Side-chain changes in a nanobody against an ASCH domain protein

The target was an ASCH domain-containing protein from Candidatus Pacearchaeota: MKIKSSKPIGKIVKGDKMKVNGKELVVDAHYVFEDYKTTKEMLIELYDPKAKEDAGDFQLRYFDDQVEDTIKFYELKVIVYEDVEIKSLEW

The starting binder was a nanobody (VHH) of 117 residues: QLQLVESGGGLVQAGGSLRLSCTASGSYDRIGWFRQGPGKEREFVAVIKSTTGRMYYVDSVKGRFTISRDNAKNTLYLQMNSLKSEDTAVYYCAAVTRGGGTDFDYWGKGTRVTVSS

Predicted starting complex, target first:
């Protein structure tokens, strides 16, 4: 997994761009999904602005104390988010 | 917890149209419609992703059904056009409240749609 960052992942906000596996995505939201006290599971909502209406919704999920070790990428397949291998991630 | 209340079901002739409504009592990540016809398993019909507004449909209803919502009323709609006898079912509104959730855990009681020939 190749990661290139221009700022800490925690500073990503709505309207920012992220590139995952060469696809440029737009951040729609970034929030705490679950707070475990010693770590937080964070969720970034993403969309592809070029995708047609029945595709292009994605998520990144990570634990904020172990970002690179825990970050996962998901694509919305109709009704269920399915994991997608991250080969490259840039923001 | 999240409550979902459907309305708008009824008897309609083949080729006709009907609009279903679902009022939600709170927030959701995904909300949509499922249906169960006589002697059949429950099947997915349509869903909307709340943050992007993107809509996903089962192939058998594409071009005939349109999901939409009124966020001010927290109400989901299903416009059903060109209805066929195979569309006869109990229609359920269902939702996932968390972005990471994989299961629709909140369901309405359903509204019956009967399409007569």

The site lay across target strands and neighbouring loops. It combined acidic residues (D28, E34, E45, E53, D54, D57) with aromatic rings (Y31, F33, Y47, Y81) and a nonpolar patch (L76, V78, I79). Numbering runs sequentially along each chain, not by an antibody scheme.

Every structure and binding outcome here was computed, and none was measured. Each candidate was made by mutating the best binder so far, called the reference, and was compared with it.

For the first candidate, R30V, the computed result was weaker binding. The mutation replaced a long, positive side chain with a short, nonpolar one. Losing charge near an acidic site may have hurt, but neither this candidate nor the start could be placed reliably on the target.

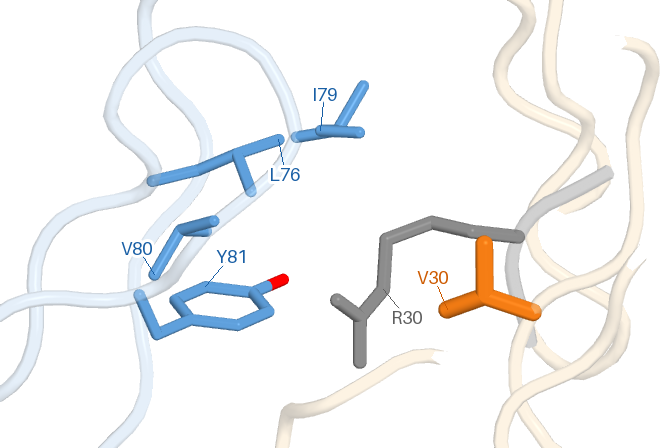
R30V near target L76, I79, V80 and Y81, with the old side chain gray, the new one orange and target residues blue. These views use one predicted model apiece and draw its polar contacts as dashes; a bond that most other predictions lack is treated as absent in the text.

With K49Y/G100W, the binder was predicted to bind more loosely. Both mutations added aromatic bulk, one at the expense of a positive charge and the other of a flexible glycine. The binding geometry remained uncertain, and their effects could not be separated.

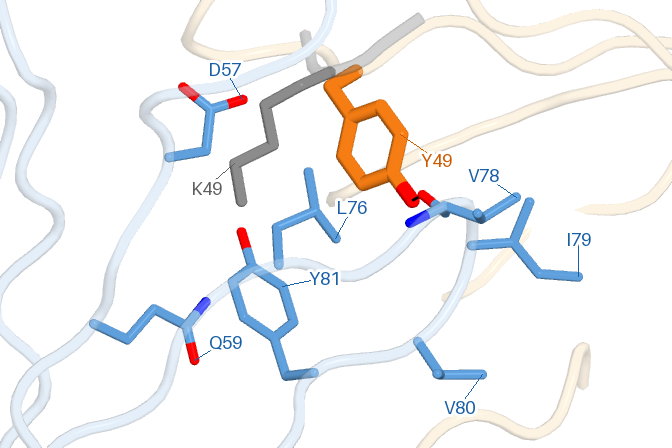
K49Y with target D57, Q59, L76, I79 and Y81.

Introduced into the reference, R54Y produced a loss in predicted binding. Tyrosine can still donate a hydrogen bond but lacks arginine's charge and flexibility. Without a dependable model of the complex, no contact could explain the loss.

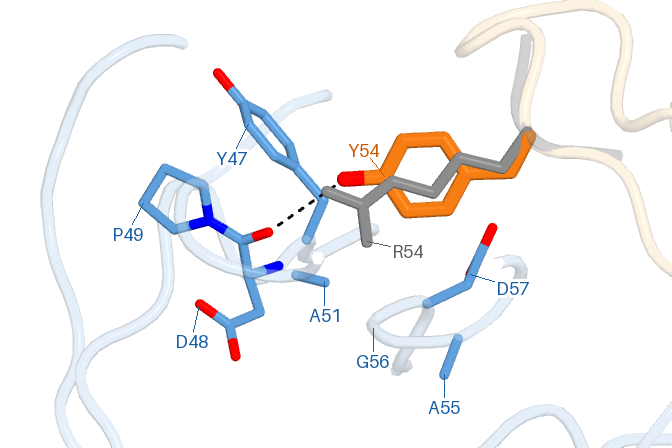
R54Y with target Y47, D48, A55, G56 and D57.

K49S disfavored binding in the model. The placement was again unresolved, though a short, neutral serine would plausibly be a poorer partner than lysine for the target's carboxylates.

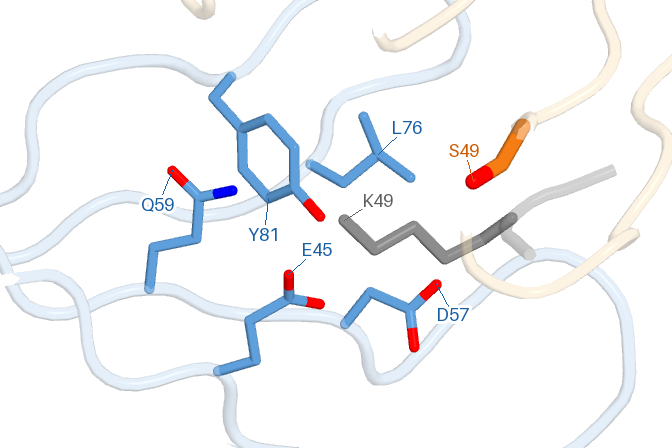
K49S with target E45, D57, Q59, L76 and Y81.

The binder bearing T52N/R54N was expected to stick less well than the reference. Asparagines replaced a branched threonine and a charged arginine, but no trustworthy contacts showed which mattered. The starting binder remained the reference.

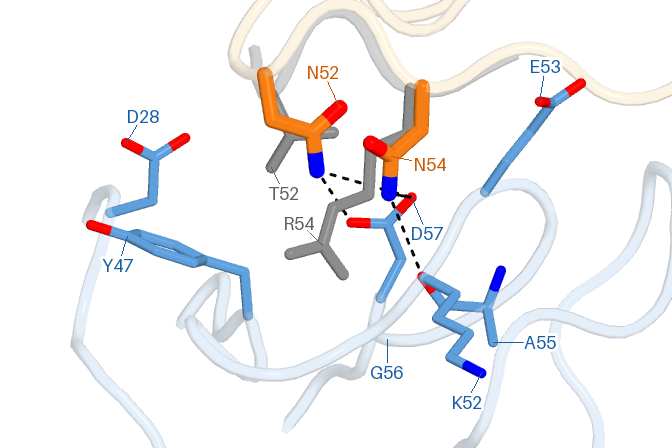
T52N/R54N with target D28, Y47, E53 and D57.

For D29Y/M55K, the computed result was tighter binding, and the complex now took on a well-defined arrangement. Binder Y29 rested against target E45 and hydrogen-bonded to E45, Q59 and Y81. Binder K55 lay against target E53, forming both a salt bridge and a hydrogen bond between their backbones. Removing a negative charge and adding a positive one probably suited this acidic surface, although neither mutation could be credited alone. Both were carried forward in the new reference.

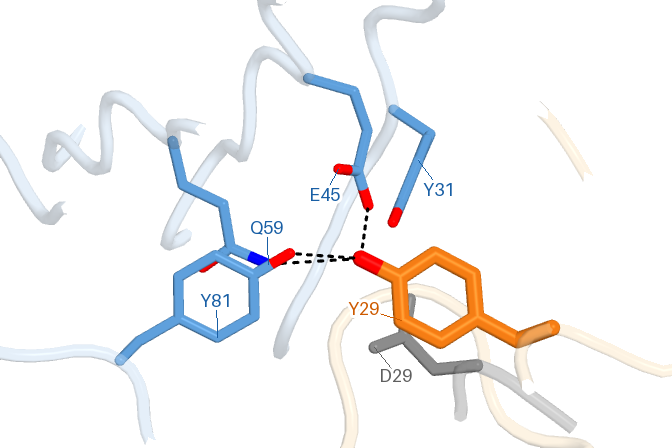
D29Y with target Y31, E45, Q59 and Y81.

With T52I/G100D, the binder was predicted to hold the target more loosely. Binder T52 had touched target Y47 and hydrogen-bonded to D57, whereas isoleucine, having no hydroxyl, kept only the Y47 contact. Binder D100 leaned on target F33 but lacked the backbone hydrogen bond that glycine had made to target Y31. Nearby, binder G99 gained a backbone bond to target Q59, while binder R98 lost its bond to the target's F33 backbone. The lost polar contacts or the added negative charge could have been responsible.

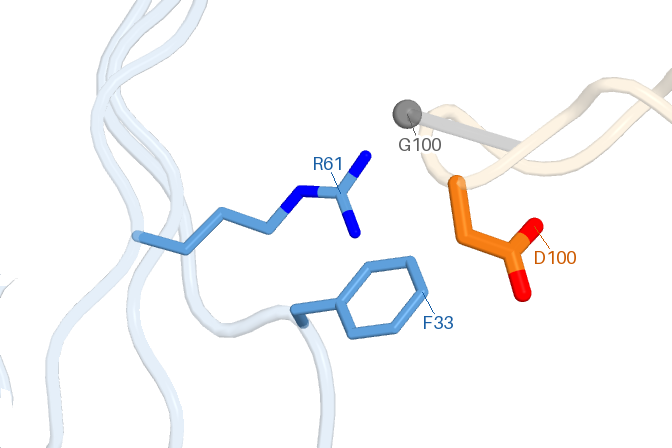
G100D with target F33 and R61, the old binder superimposed on the new pose.

Placed in the reference, R54G brought a loss in modelled binding. Binder R54 had hydrogen-bonded to the backbone of target D48, A51 and A55 while lying against G56 and D57. With glycine there, the binder could no longer be positioned with confidence, suggesting that a side chain at this position helped anchor it to the target loop.

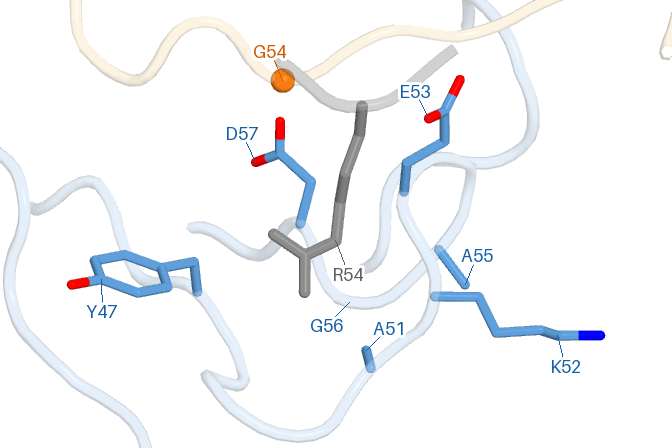
R54G with target Y47, A51, A55, G56 and D57.

T51S favored binding in the prediction. Threonine and serine both hydrogen-bonded to target D28, so the contacts did not explain the gain. Dropping the methyl group may have let the hydroxyl sit more comfortably. S51 joined Y29 and K55 in the reference.

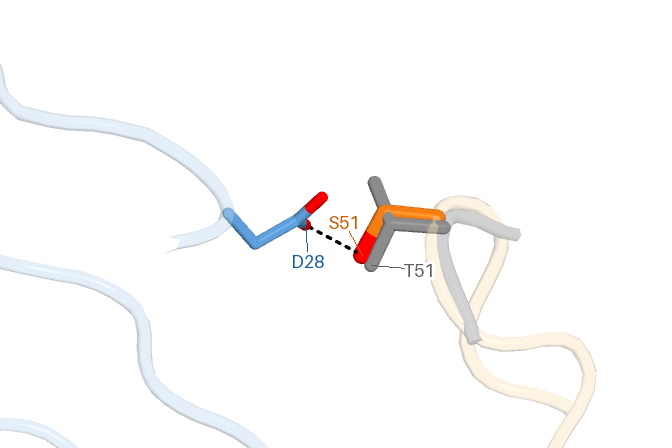
T51S with target D28.

The binder bearing R54Q was expected to stick far better than the reference. Arginine had formed a salt bridge with target D57 and hydrogen bonds to the backbone of D48, A55 and G56. The shorter, neutral glutamine kept the G56 bond and rested against D57. Meanwhile, binder R30 took up a salt bridge with target D57 and a hydrogen bond to Y81, leaving the backbone of I79, and binder K49 gained a salt bridge with target D28. Hydrogen bonds from binder Y29 to target Q59 and from binder Y56 to target D57 were lost. The benefit probably came from better charge pairing across the interface, which shows why a mutation must be read together with its neighbours. Q54 was carried forward.

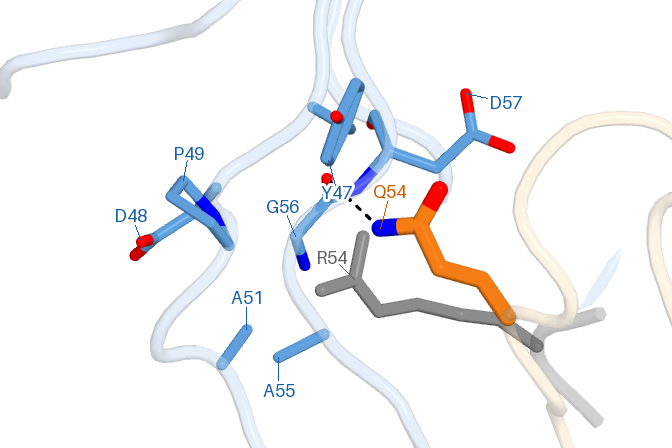
R54Q with target Y47, D48, A55, G56 and D57.

Weaker binding was computed for Y56Q. The ring of binder Y56 had lain against target D54, A55, D57, L76 and V78, and the residue had hydrogen-bonded to the D57 backbone. Glutamine retained only the contacts with D54, L76 and V78, and binder K49 lost its salt bridge with target D28. Despite some new contacts elsewhere, a flexible amide seemed to fill this space less well than a broad ring.

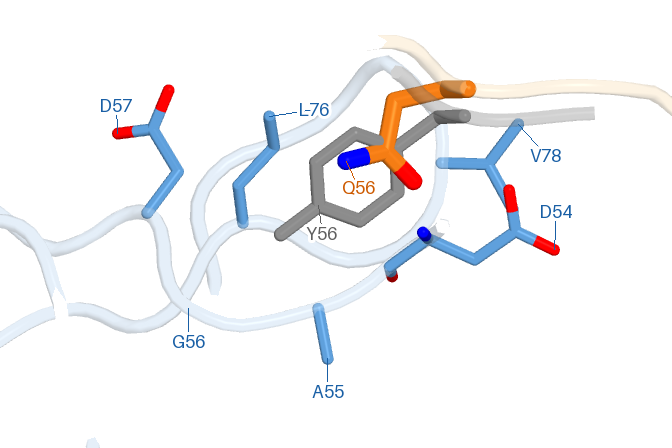
Y56Q with target D54, A55, D57, L76 and V78.

With S51N/Q54K, the binder was predicted to bind far more loosely. Binder N51 still hydrogen-bonded to target D28, but binder K54 reached for the backbone of target K52 and A55 instead of G56. The salt bridges from binder R30 to target D57 and from binder K49 to target D28 disappeared. This largely reversed the rearrangement seen with R54Q, hinting that a positive residue at binder position 54 disturbed that network, although the asparagine may also have contributed.

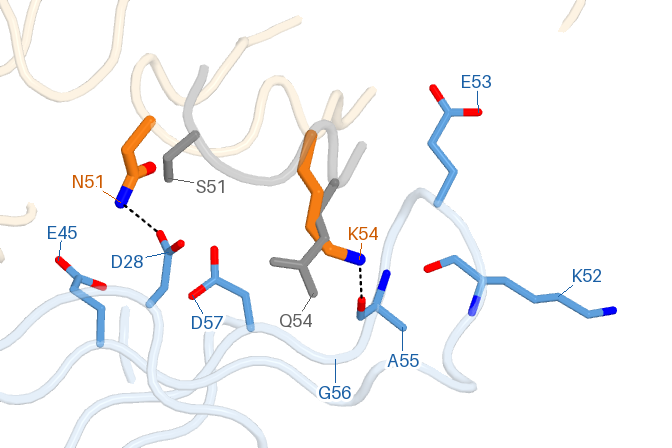
S51N/Q54K with target D28, K52, A55, G56 and D57.

Introduced into the reference, G100A produced a large loss in predicted binding. The backbone of binder G100 had hydrogen-bonded to target Y31, Q59 and R61. Alanine touched target F33 and L43 but kept only the R61 bond. Binder G99 picked up a bond to target Q59, while binder Y29 lost its hold on target E45. Even a methyl group apparently kept the loop from seating closely, consistent with the earlier candidate carrying aspartate here.

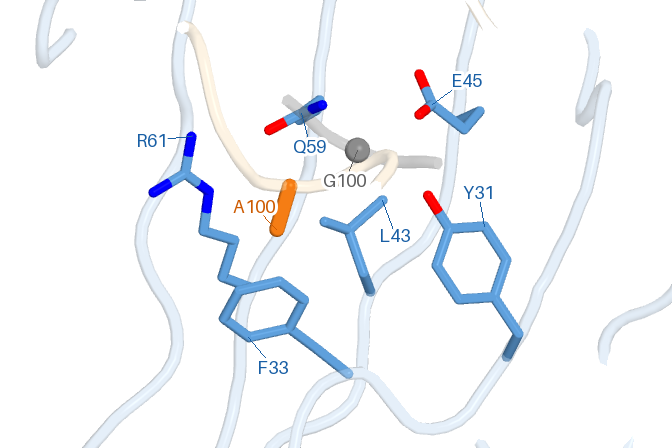
G100A with target Y31, F33, L43, Q59 and R61.

R30W disfavored binding in the model. Tryptophan lay against target D57 and L76, but gave up arginine's salt bridge to D57 and hydrogen bond to Y81. Binder T102 also lost contact with target Y81. Added nonpolar surface seemed a poor exchange for charge, a reading that also fitted R30V.

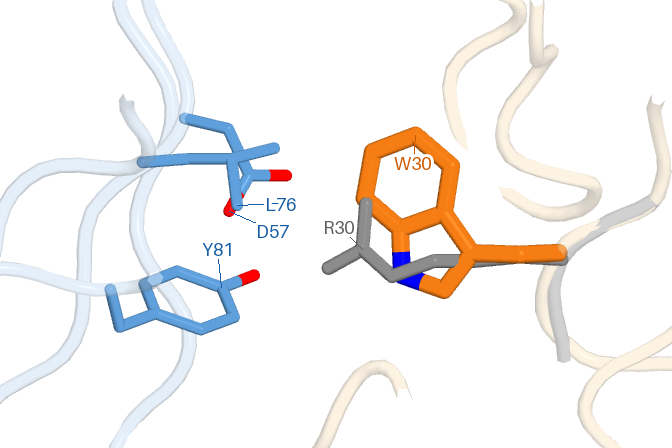
R30W with target D57, L76 and Y81.

The binder bearing Y56V was expected to stick worse than the reference. Of the tyrosine's partners, valine reached only target V78. Binder Q54 shifted its hydrogen bond from the backbone of target G56 to A55, and binder K49 again lost its salt bridge with target D28. Valine was probably too small to span the acidic loop and the nonpolar patch.

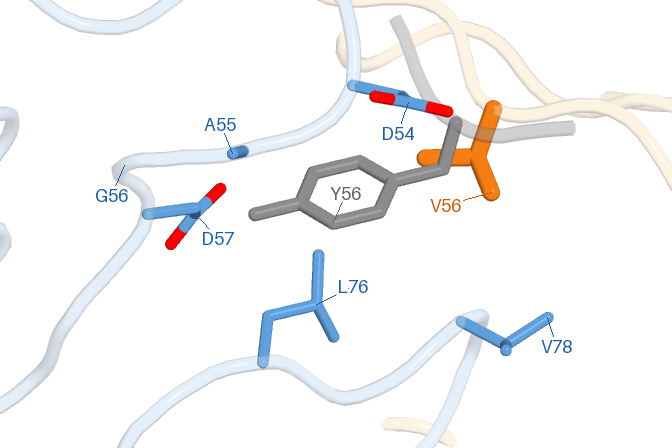
Y56V with target D54, A55, D57, L76 and V78.

For Y56W/T102V, the computed result was weaker binding. Binder W56 preserved most of the tyrosine's packing, but lost target A55 and hydrogen-bonded to the backbone of D54 instead of D57. Binder T102 had touched target I79 and Y81 and bonded to the I79 backbone, while valine, similar in shape but without a hydroxyl, kept only Y81. The salt bridge from binder K49 to target D28 vanished, as in every candidate that replaced Y56. Either mutation could have caused the decline.

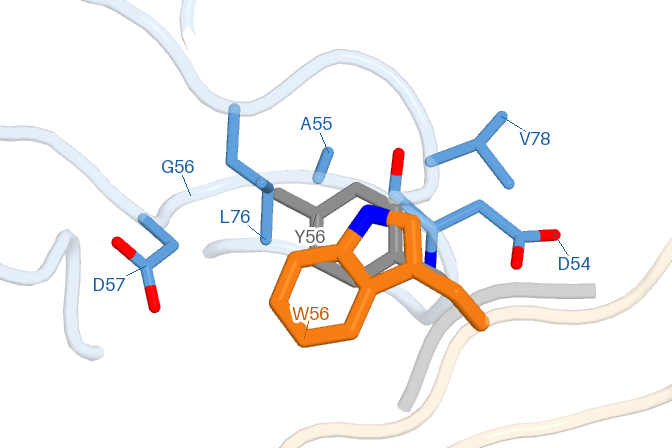
Y56W with target D54, A55, D57, L76 and V78.

The best design overall carried D29Y/T51S/R54Q/M55K, had a confidently modelled interface and was predicted to bind far better than the start: QLQLVESGGGLVQAGGSLRLSCTASGSYYRIGWFRQGPGKEREFVAVIKSSTGQKYYVDSVKGRFTISRDNAKNTLYLQMNSLKSEDTAVYYCAAVTRGGGTDFDYWGKGTRVTVSS

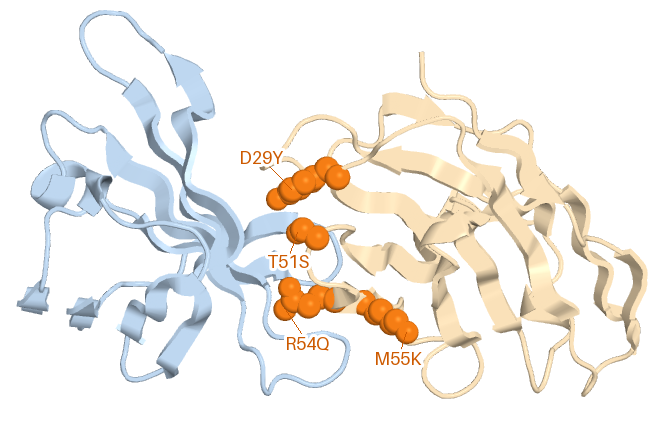
The whole final complex, with the target pale blue, the binder pale orange and the side chains that differ from the start as orange spheres.

Taken together, the predictions favored positive charge at particular binder positions. R30 paired with target D57, and binder K49 with target D28, E45 and D57. Binder K62 and R98, never varied, paired with target D54 and E34 respectively. Binder Y29 and K55 were favored as a pair, with the tyrosine bonding to target E45 and the lysine, in the final model, making a backbone bond to target D54. Neutral polar side chains suited the binder positions facing target D28, Y47 and G56: serine at 51, glutamine at 54 and probably threonine at 52.

The models also favored tyrosine at binder position 56, bridging the target's acidic loop and nonpolar patch, and glycine at 100, whose backbone met target Y31, Q59 and R61. Binder T102 and the untested F34, F44 and F104 gathered around target I79. The predictions argued against adding a side chain at binder position 100, removing the charge at 30 or 49, losing the ring at 56, and placing glycine or a positive residue at 54. Removing the hydroxyls at 52 and 102 also looked unfavorable, though each was tested only alongside another mutation.